How can a small antibody domain hold a surface that is greasy in one spot and charged in the next? The target is D-dopachrome decarboxylase from Dermanyssoidea mites. At the site used here, its Phe19, Leu22, Leu87, Leu89, Val90 and Pro91 offer apolar surface, while Arg11, Arg85, Glu17, Asp18 and Glu55 carry charge, so a binder must satisfy both.

Target sequence: MPLCVLRTNLRHSAFGEDFHRLFSKCVADALNKPHEKVTVVLENEANMSRGGSKESTVWLTIESVGVFSAEKNKQISQTLRAHLRNLILVPENRVVITLRDLPKDELV

The binder is a nanobody that meets this site mainly through two of its variable loops, CDR2 and CDR3. At the start, its Leu56 and Leu100 cover apolar patches, its Glu50 hydrogen-bonds to the target's Ser13, and its Lys64 forms a salt bridge with the target's Glu17. Residues are numbered along each chain as shown.

Starting binder sequence: EVQLLESGGGLVQPGGSLRLSCAASGRDFSKLRFAWFRQAPGKERELVSEITIVSLTYYADSVKGRFTISRDNSKNTLYLQMNSLKPEDTAVYYCNAAGLEDDKIKEYWGQGTLVTVSS

Folding the sequences together gives this model.
């Protein structure tokens, strides 16, 4: 259900061995979705920048069915930025989150 | 501001063990990520191990299974237990901490402690 792509210039070591399990749980809880339905792709050590700076940066894309709205998105993004700060020490102002609501018939 | 004070280095025979400690002061220890780096003579400094704010750990392949990083938030102390030491582990070991200050990463370094593994 939730499909997450986390793109970052952070090095492999920043993520620890349990990152996938812990981050998937953070997403599941934030979206109120079953943990087993969360898919995470991690693309680390990417050549990327934000505002012309190559300092630590995350671009998180989440696609899911029926969980996004203007008000919920604000709460979801605040929650996920806080988790990422704690999990991988990335400043919240360098986390870009894009949330895409999927029609149910487009998740096959 | 964070100050880091390492201890526990010394001379040890191959196969021996040492425990490095890094006492941290100045900021909320529980909000910091920690790491151990090492630098052998004539070599570049390399990451040995890292521990996140939530105690997820990372180990370089050369030390995995032999070294253990841990943190004790109640004592504001980071540890590196080093077992099965080899001559190639000889280096100055540095404590490293990082945290957020005004939405910027601030990094702190200790002065290092020498570990010599020699027969």
């Amino acid at each position: 259900m939730p499909l997450c792509v986390l793109r970052t210039n952070l090095r492999h070591s920043a993520f620890g061995e349990d990152f996938h399990r812990l981050f998937s749980k953070c997403v599941a809880d934030a979206l109120n979705k079953p943990h087993e339905k969360v898919t995470v792709v991690l693309e680390n050590e990417a050549n990327m920048s934000r505002g012309g700076s190559k300092e630590s940066t995350v671009w998180l894309t989440i696609e899911s069915v029926g969980v996004f709205s203007a008000e919920k998105n604000k709460q979801i993004s605040q929650t996920l930025r806080a988790h990422l700060r704690n999990l991988i020490l990335v400043p919240e102002n360098r986390v870009v989150i894009t949330l895409r609501d999927l029609p149910k018939d487009e998740l096959v | 501001e964070v100050q880091l004070l390492e201890s526990g280095g010394g001379l040890v025979q191959p196969g021996g063990s040492l425990r490095l400690s890094c006492a941290a002061s100045g900021r909320d220890f529980s909000k910091l990520r920690f790491a151990w780096f090492r630098q052998a003579p004539g070599k570049e400094r390399e990451l040995v191990s890292e521990i996140t704010i939530v105690s997820l750990t990372y180990y370089a392949d050369s030390v995995k299974g032999r070294f253990t990083i841990s943190r004790d938030n109640s004592k504001n102390t980071l540890y590196l237990q080093m077992n099965s030491l080899k001559p190639e582990d000889t280096a100055v070991y540095y404590c490293n901490a990082a945290g957020l200050e005004d939405d910027k990463i601030k990094e702190y370094w200790g002065q290092g402690t020498l570990v010599t593994v020699s027969s």

Every structure and outcome below is computed by a model, not measured in an experiment. Each step is compared with the incumbent, the best design so far.

## Step 1: Positions 52 and 103

Problem: In CDR2, Thr52 lightly touches the target's Ala14 and Leu87. In CDR3, Asp103 packs against the target's Asn93. What does T52F/D103S do, enlarging one side chain and trimming the other?

Solution: The pair is expected to hurt badly, and the incumbent stays. The model no longer settles on a way for the binder to dock, so there are no new contacts to read. Phenylalanine may be too bulky for position 52, but the two changes are not separated.

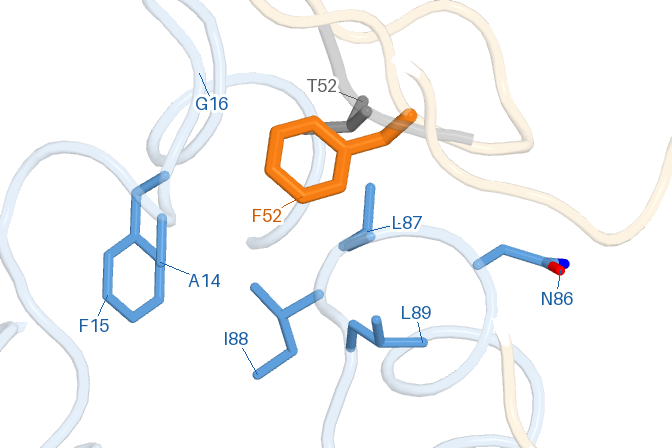
Close-up of T52F, with the old side chain gray, the new one orange and target residues, including Ala14 and Leu87, blue. In every panel, a dashed line is a polar contact in that particular model; some don't hold up in repeat predictions, and the text doesn't count them.

## Step 2: Positions 103 and 105

Problem: Asp103 still packs on the target's Asn93, and nearby Ile105 packs on Pro91. What follows from D103N/I105V, which removes a charge and shortens an apolar side chain?

Solution: This is expected to help, and both changes carry forward. Asn103 keeps the packing on Asn93, while Val105 only grazes Ser56, Leu89 and Pro91. Lys64 even loses its salt bridge with the target's Glu17, so the contacts do not explain the gain.

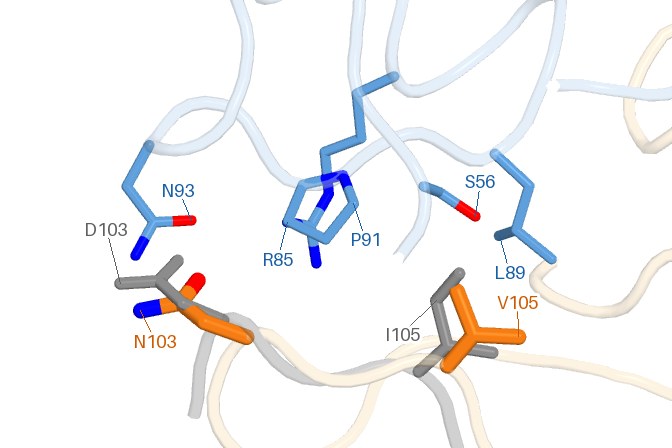
Close-up of D103N and I105V beside the target's Asn93, Pro91, Leu89 and Ser56.

## Step 3: Position 56

Problem: Leu56, in CDR2, packs on the target's Asp18, Phe19 and Leu22. Can a flat aromatic ring do the same job, as in L56F?

Solution: The change is expected to hurt badly, so Leu56 stays. Phe56 keeps Leu22 and reaches Leu87, but gives up Asp18 and Phe19. The larger ring probably cannot sit where leucine did.

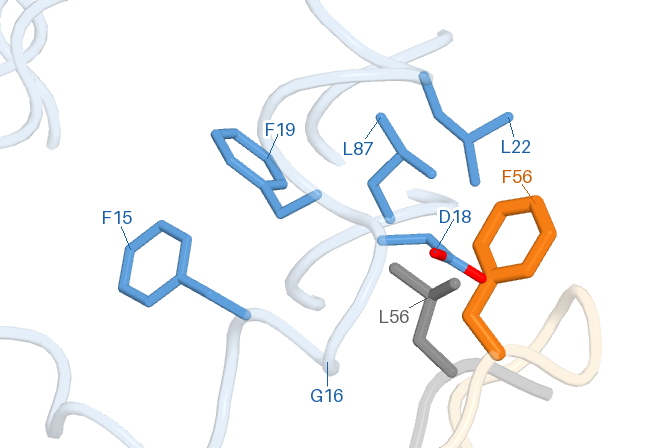
Close-up of L56F near the target's Asp18, Phe19, Leu22 and Leu87.

## Step 4: Position 96

Problem: Asn96, at the start of CDR3, has no steady contact with the target. Would N96W put a large aromatic side chain to use there?

Solution: It is expected to hurt badly, and the incumbent is kept. The predicted docking becomes uncertain, and with no dependable contacts to inspect, the cause stays open.

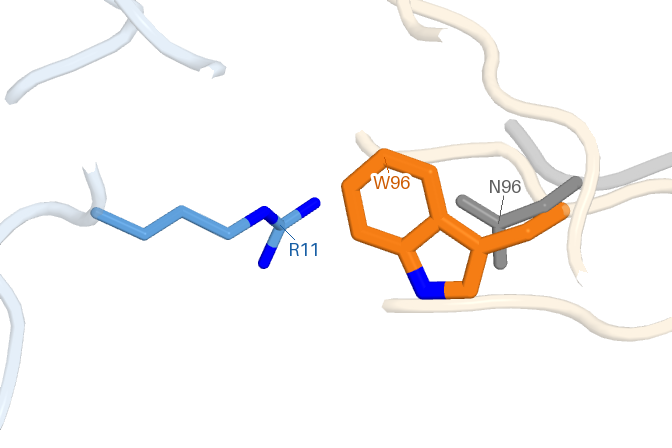
Close-up of N96W with the target's Arg11.

## Step 5: Position 58

Problem: Tyr58, in CDR2, lays its ring against the target's His12 and Ser13. What happens when Y58R swaps that ring for a long, positive side chain?

Solution: This too is expected to hurt badly, and Tyr58 remains. No reliable docked arrangement emerges. Losing the aromatic surface beside His12 is a likely cost.

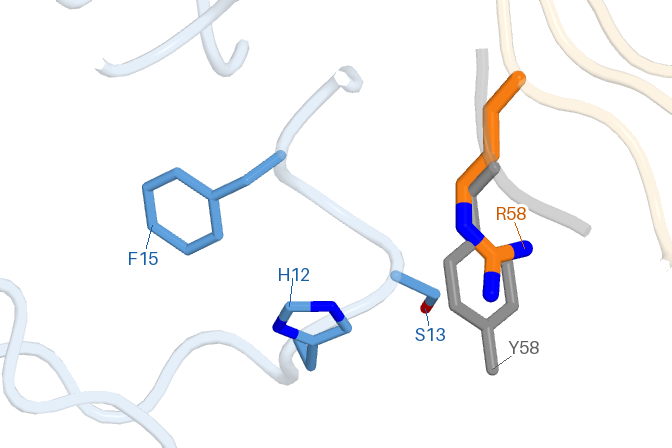
Close-up of Y58R near the target's His12, Ser13 and Phe15.

## Step 6: Position 33

Problem: Arg33, in CDR1, only skims the target's Leu89. Does R33Y make better use of this place?

Solution: R33Y is expected to hurt badly and is dropped, despite some attractive new contacts. Tyr33 packs on Ile88 and Leu89 and hydrogen-bonds to the backbone of Ile88; Lys64 regains Glu17. Elsewhere, Val54 loses Leu87, Leu56 loses Phe19 and Leu100 loses Arg85. Perhaps the bulkier ring disturbs these neighbors, though the contacts alone do not settle it.

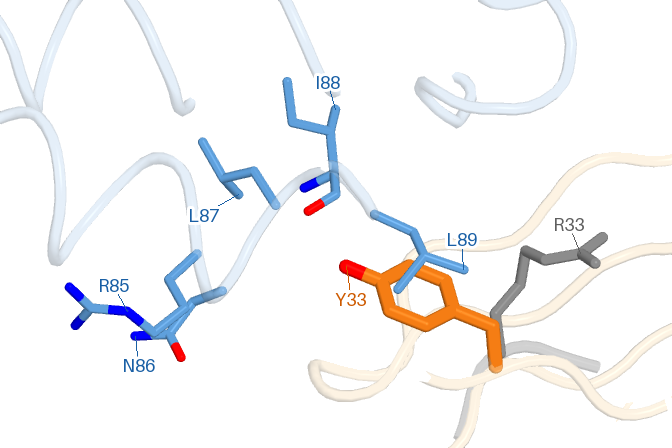
Close-up of R33Y beside the target's Leu87, Ile88 and Leu89.

## Step 7: Positions 56, 57 and 100

Problem: Leu56 packs on the target's Asp18, Phe19 and Leu22; Thr57 pairs with Glu17, backbone to backbone; Leu100, in CDR3, packs on Arg85, Leu89 and Pro91. How does L56I/T57V/L100Y fare?

Solution: Together the changes are expected to hurt badly, and none is kept. Ile56 holds Leu22 and touches Gly16, but loses Asp18 and Phe19. Val57 preserves the backbone bond. Tyr100 gains Val90 and hydrogen bonds to the backbones of Arg85, Ile88 and Val90, while Lys64 again pairs with Glu17. This richer contact list does not explain the poor outcome.

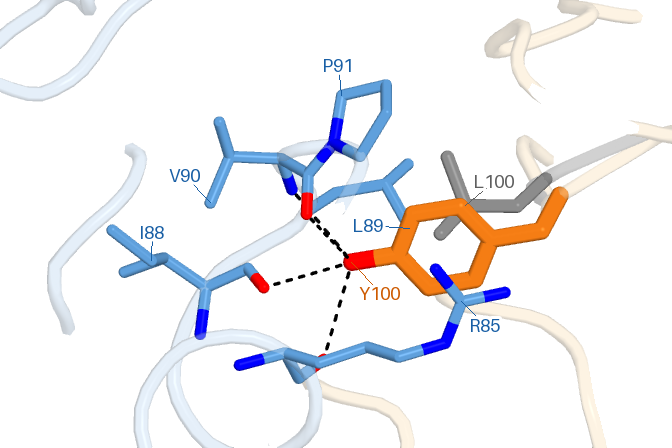
Close-up of L100Y with the target's Arg85, Ile88, Leu89, Val90 and Pro91.

## Step 8: Positions 33, 53 and 98

Problem: Arg33 and Ala98 barely reach the target's Leu89, and Ile53 makes light contact with Arg85, Asn86 and Leu89. What does R33Q/I53R/A98E bring by redistributing charge?

Solution: The trio is expected to help and becomes the incumbent. Glu98 forms a salt bridge with Arg11, and Arg53 hydrogen-bonds to the backbones of Arg85 and Ile88 while packing on Leu89. Gln33 lightly touches Arg11, Ala14 and Leu89. Lys64 recovers Glu17 and Leu100 gains Val90, though Leu56 loses Asp18 and Leu100 loses Arg85. Matching Arg11 with a negative charge plausibly contributes, but no single change can claim the gain.

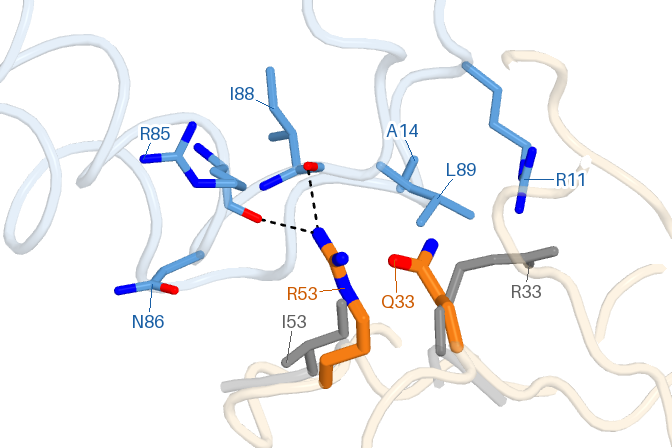
Close-up of R33Q and I53R near the target's Arg11, Ala14, Arg85, Ile88 and Leu89.

## Step 9: Positions 53, 100 and 105

Problem: Arg53 now holds the backbones of the target's Arg85 and Ile88, Leu100 packs on Leu89, Val90 and Pro91, and Val105 packs on Leu89. Can R53L/L100S/V105N trade these contacts for others?

Solution: The exchange is expected to make little difference, so the incumbent stays. Leu53 packs on Asn86 and Leu89; Ser100 hydrogen-bonds to the backbone of Val90; Asn105 bonds to Ser56 and the backbone of Leu89. New polar contacts may roughly offset the lost ones.

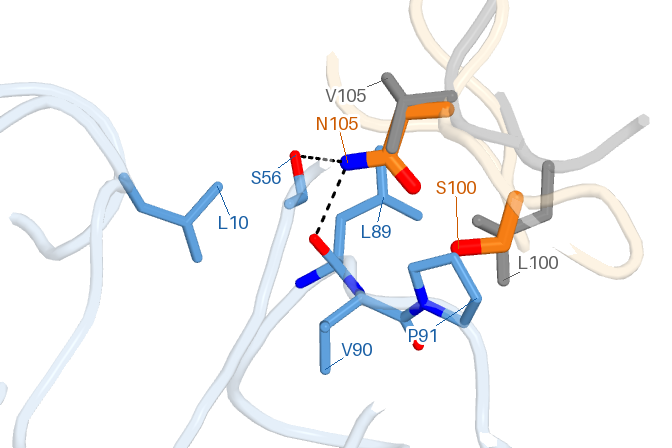
Close-up of L100S and V105N with the target's Ser56, Leu89, Val90 and Pro91.

## Step 10: Positions 33 and 56

Problem: Gln33 lightly touches the target's Arg11, Ala14 and Leu89, while Leu56 packs on Leu22. What if both become aromatic, as in Q33F/L56Y?

Solution: The pair is expected to hurt badly and is set aside. Phe33 packs on Leu87, Ile88 and Leu89, and Tyr56 covers Leu22 and Leu87. But Arg53 loses its bond to Ile88 and its packing on Leu89, and Tyr58 loses His12. The added bulk may displace these neighbors.

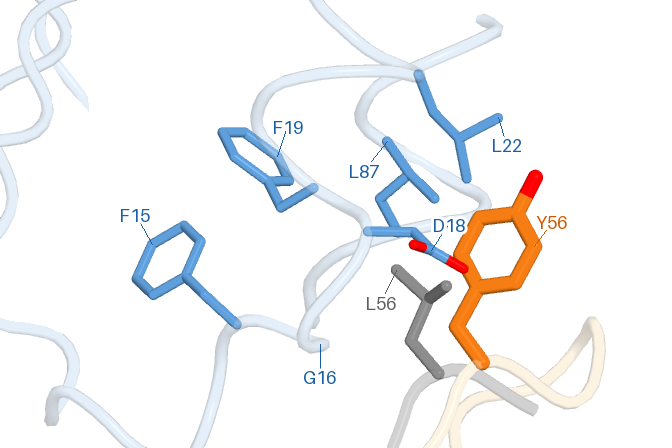
Close-up of L56Y near the target's Leu22, Leu87 and Phe19.

## Step 11: Positions 56 and 100

Problem: Leu56 packs on the target's Leu22, and Leu100 on Leu89, Val90 and Pro91. Does L56Q/L100F, one polar and one aromatic replacement, suit them?

Solution: It is expected to hurt, and both leucines stay. Gln56 hydrogen-bonds to the backbone of Asp18 and packs on Asp18 and Leu22. Phe100 gains Arg85 but loses Pro91, which Val105 picks up. The contacts do not show why the design suffers.

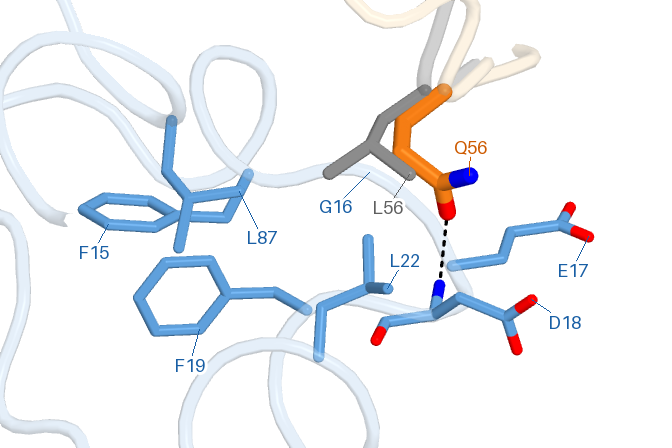
Close-up of L56Q with the target's Asp18, Phe19 and Leu22.

## Step 12: Positions 50, 53 and 56

Problem: Glu50, in CDR2, forms a salt bridge with the target's Arg11 and hydrogen-bonds to Ser13. Arg53 grips the backbones of Arg85 and Ile88, and Leu56 packs on Leu22. What becomes of them in E50H/R53M/L56Y?

Solution: The combination is expected to hurt badly; the incumbent holds. His50 packs only on Ala14, Met53 keeps just Leu89, and Tyr56 covers Leu22 and Leu87. Glu98 also loses Arg11. Removing a negative charge facing Arg11 is a plausible part of the cost, though three changes are mixed here.

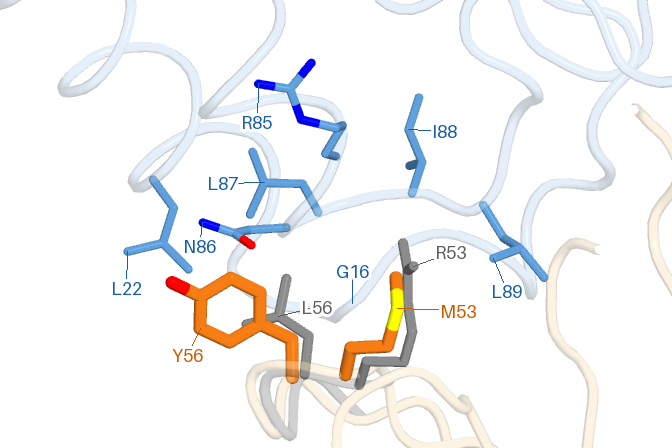
Close-up of R53M and L56Y near the target's Arg85, Ile88, Leu89, Leu22 and Leu87.

## Step 13: Position 50

Problem: Glu50 still bridges to the target's Arg11 and bonds to Ser13. What does E50V alone reveal about this acid?

Solution: The change is expected to hurt badly, and Glu50 stays. Val50 merely brushes Ser13, and Tyr58 loses its packing on His12. An uncharged side chain cannot replace the salt bridge, which likely explains much of the loss.

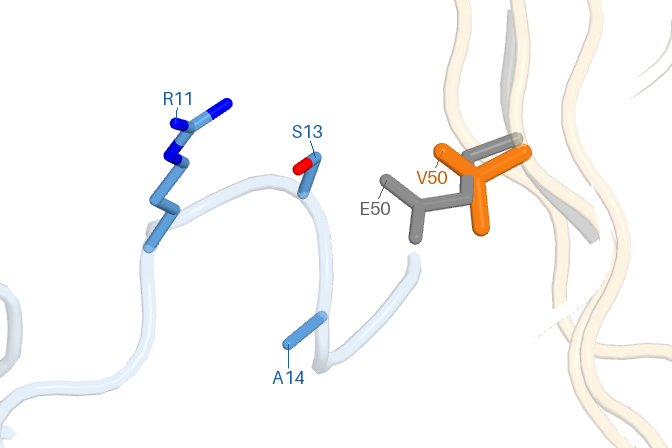
Close-up of E50V with the target's Arg11, Ser13 and Ala14.

## Step 14: Positions 52 and 103

Problem: Thr52 lightly touches the target's Ala14, and Asn103 makes slight contact with Pro91 and Asn93. Is there room for T52R/N103W?

Solution: The pair is expected to hurt badly, so neither change enters the incumbent. The predicted binding arrangement falls apart. Crowding is a reasonable suspicion, since both side chains grow, but blame cannot be divided.

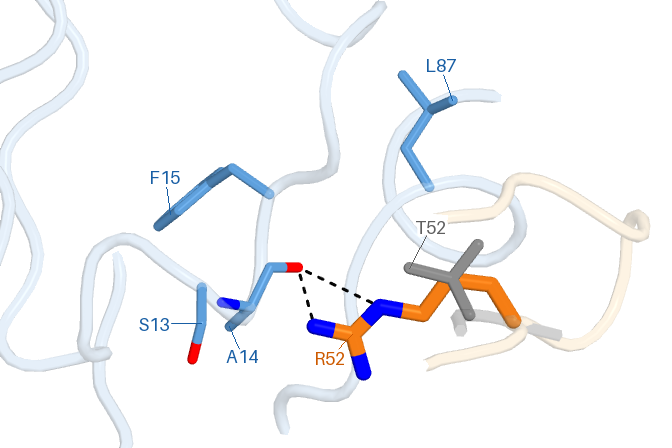
Close-up of T52R near the target's Ser13, Ala14, Phe15 and Leu87.

## Step 15: Positions 52 and 103

Problem: The same two residues, with the same light contacts to the target's Ala14, Pro91 and Asn93, now become apolar in T52W/N103I. Does greasy surface suit them?

Solution: Again the changes are expected to hurt badly, and Thr52 and Asn103 remain. The model finds no dependable docking. Tryptophan's size at position 52 may be to blame, with the same caution about paired changes.

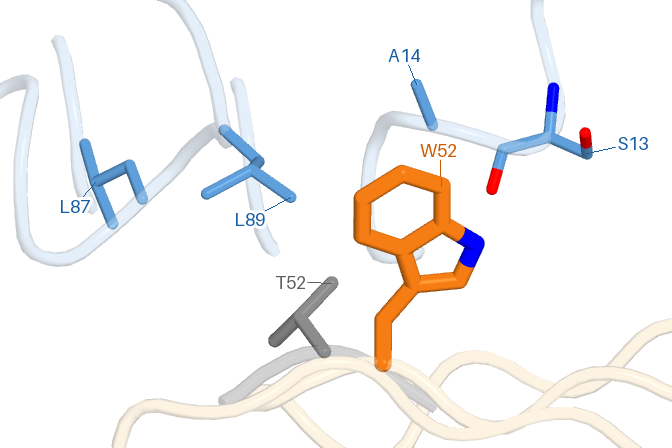
Close-up of T52W beside the target's Ser13, Ala14, Leu87 and Leu89.

## Step 16: Positions 53, 55 and 104

Problem: Arg53 bonds to the backbones of the target's Arg85 and Ile88, Ser55 has no steady contact, and Lys104, in CDR3, packs on Glu55. What does R53I/S55G/K104R change?

Solution: It is expected to hurt, and the incumbent stays. Ile53 only skims Asn86 and Leu89, Gly55 still contacts nothing steadily, and Arg104 forms a salt bridge with Glu55. The lost Arg53 bonds may matter, although R53L came out nearly neutral alongside other changes.

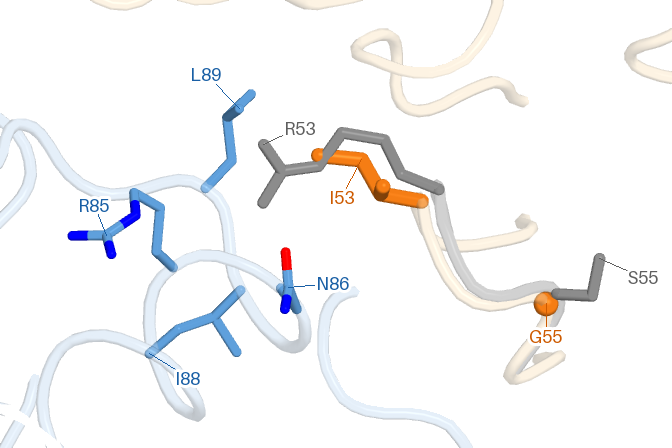
Close-up of R53I and S55G near the target's Arg85, Asn86, Ile88 and Leu89.

## Step 17: Position 96

Problem: Asn96 still has no steady target contact, but its surroundings now include Gln33, Arg53 and Glu98. How does N96W behave in this setting?

Solution: Here it is expected to help greatly, and Trp96 joins the incumbent. It packs on the target's Arg11, Gln33 hydrogen-bonds to the backbone of Ala14, and Glu98 adds packing on Leu89, while Val105 loses Leu89. A broad aromatic surface against Arg11 plausibly helps. The opposite outcome in step 4 suggests that context matters, without showing which neighbor makes the difference.

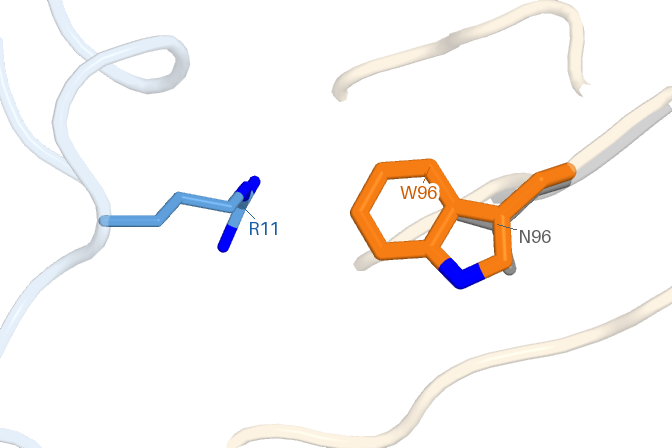
Close-up of N96W with the target's Arg11.

## The final design

The last incumbent is the best design overall, and is expected to be far better than the start. It carries R33Q/I53R/N96W/A98E/D103N/I105V.

Final binder sequence: EVQLLESGGGLVQPGGSLRLSCAASGRDFSKLQFAWFRQAPGKERELVSEITRVSLTYYADSVKGRFTISRDNSKNTLYLQMNSLKPEDTAVYYCWAEGLEDNKVKEYWGQGTLVTVSS

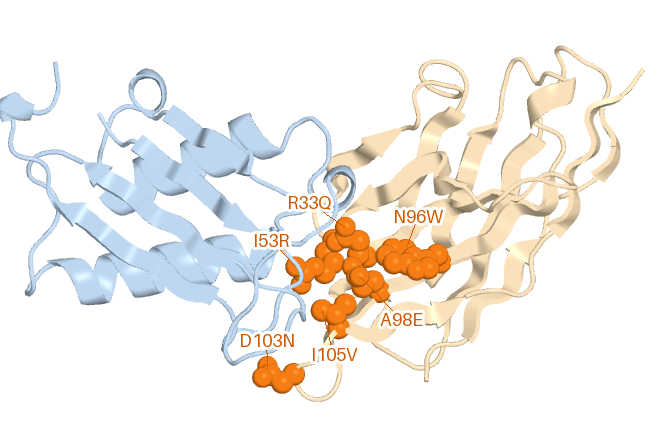
The whole final complex, with the target pale blue, the binder pale orange and the side chains that differ from the start as orange spheres.

## What this target wants from a binder

The predictions favor acids facing the target's Arg11. Glu50 is the clearer case, since replacing it alone is costly; Glu98 arrived with other changes. Trp96 adds aromatic packing on Arg11, but only in the later setting.

At position 56, keep leucine over the target's Leu22, Asp18 and Phe19: phenylalanine alone hurts, and the designs with isoleucine, tyrosine or glutamine also fare worse. Keep Tyr58 against His12 and Ser13. Leu100 suits the Leu89, Val90 and Pro91 patch, though its replacements were never tested alone.

Arg53 can hold the backbones of Arg85 and Ile88, but the evidence that it is needed is mixed. Lys64 and Lys104 complement Glu17 and Glu55 in the final model.

Avoid large side chains at position 52, where every design carrying one loses its predicted docking, always with a second change present. Be wary of aromatic rings at position 33. Above all, don't simply count contacts: several designs gain them and are still expected to be worse.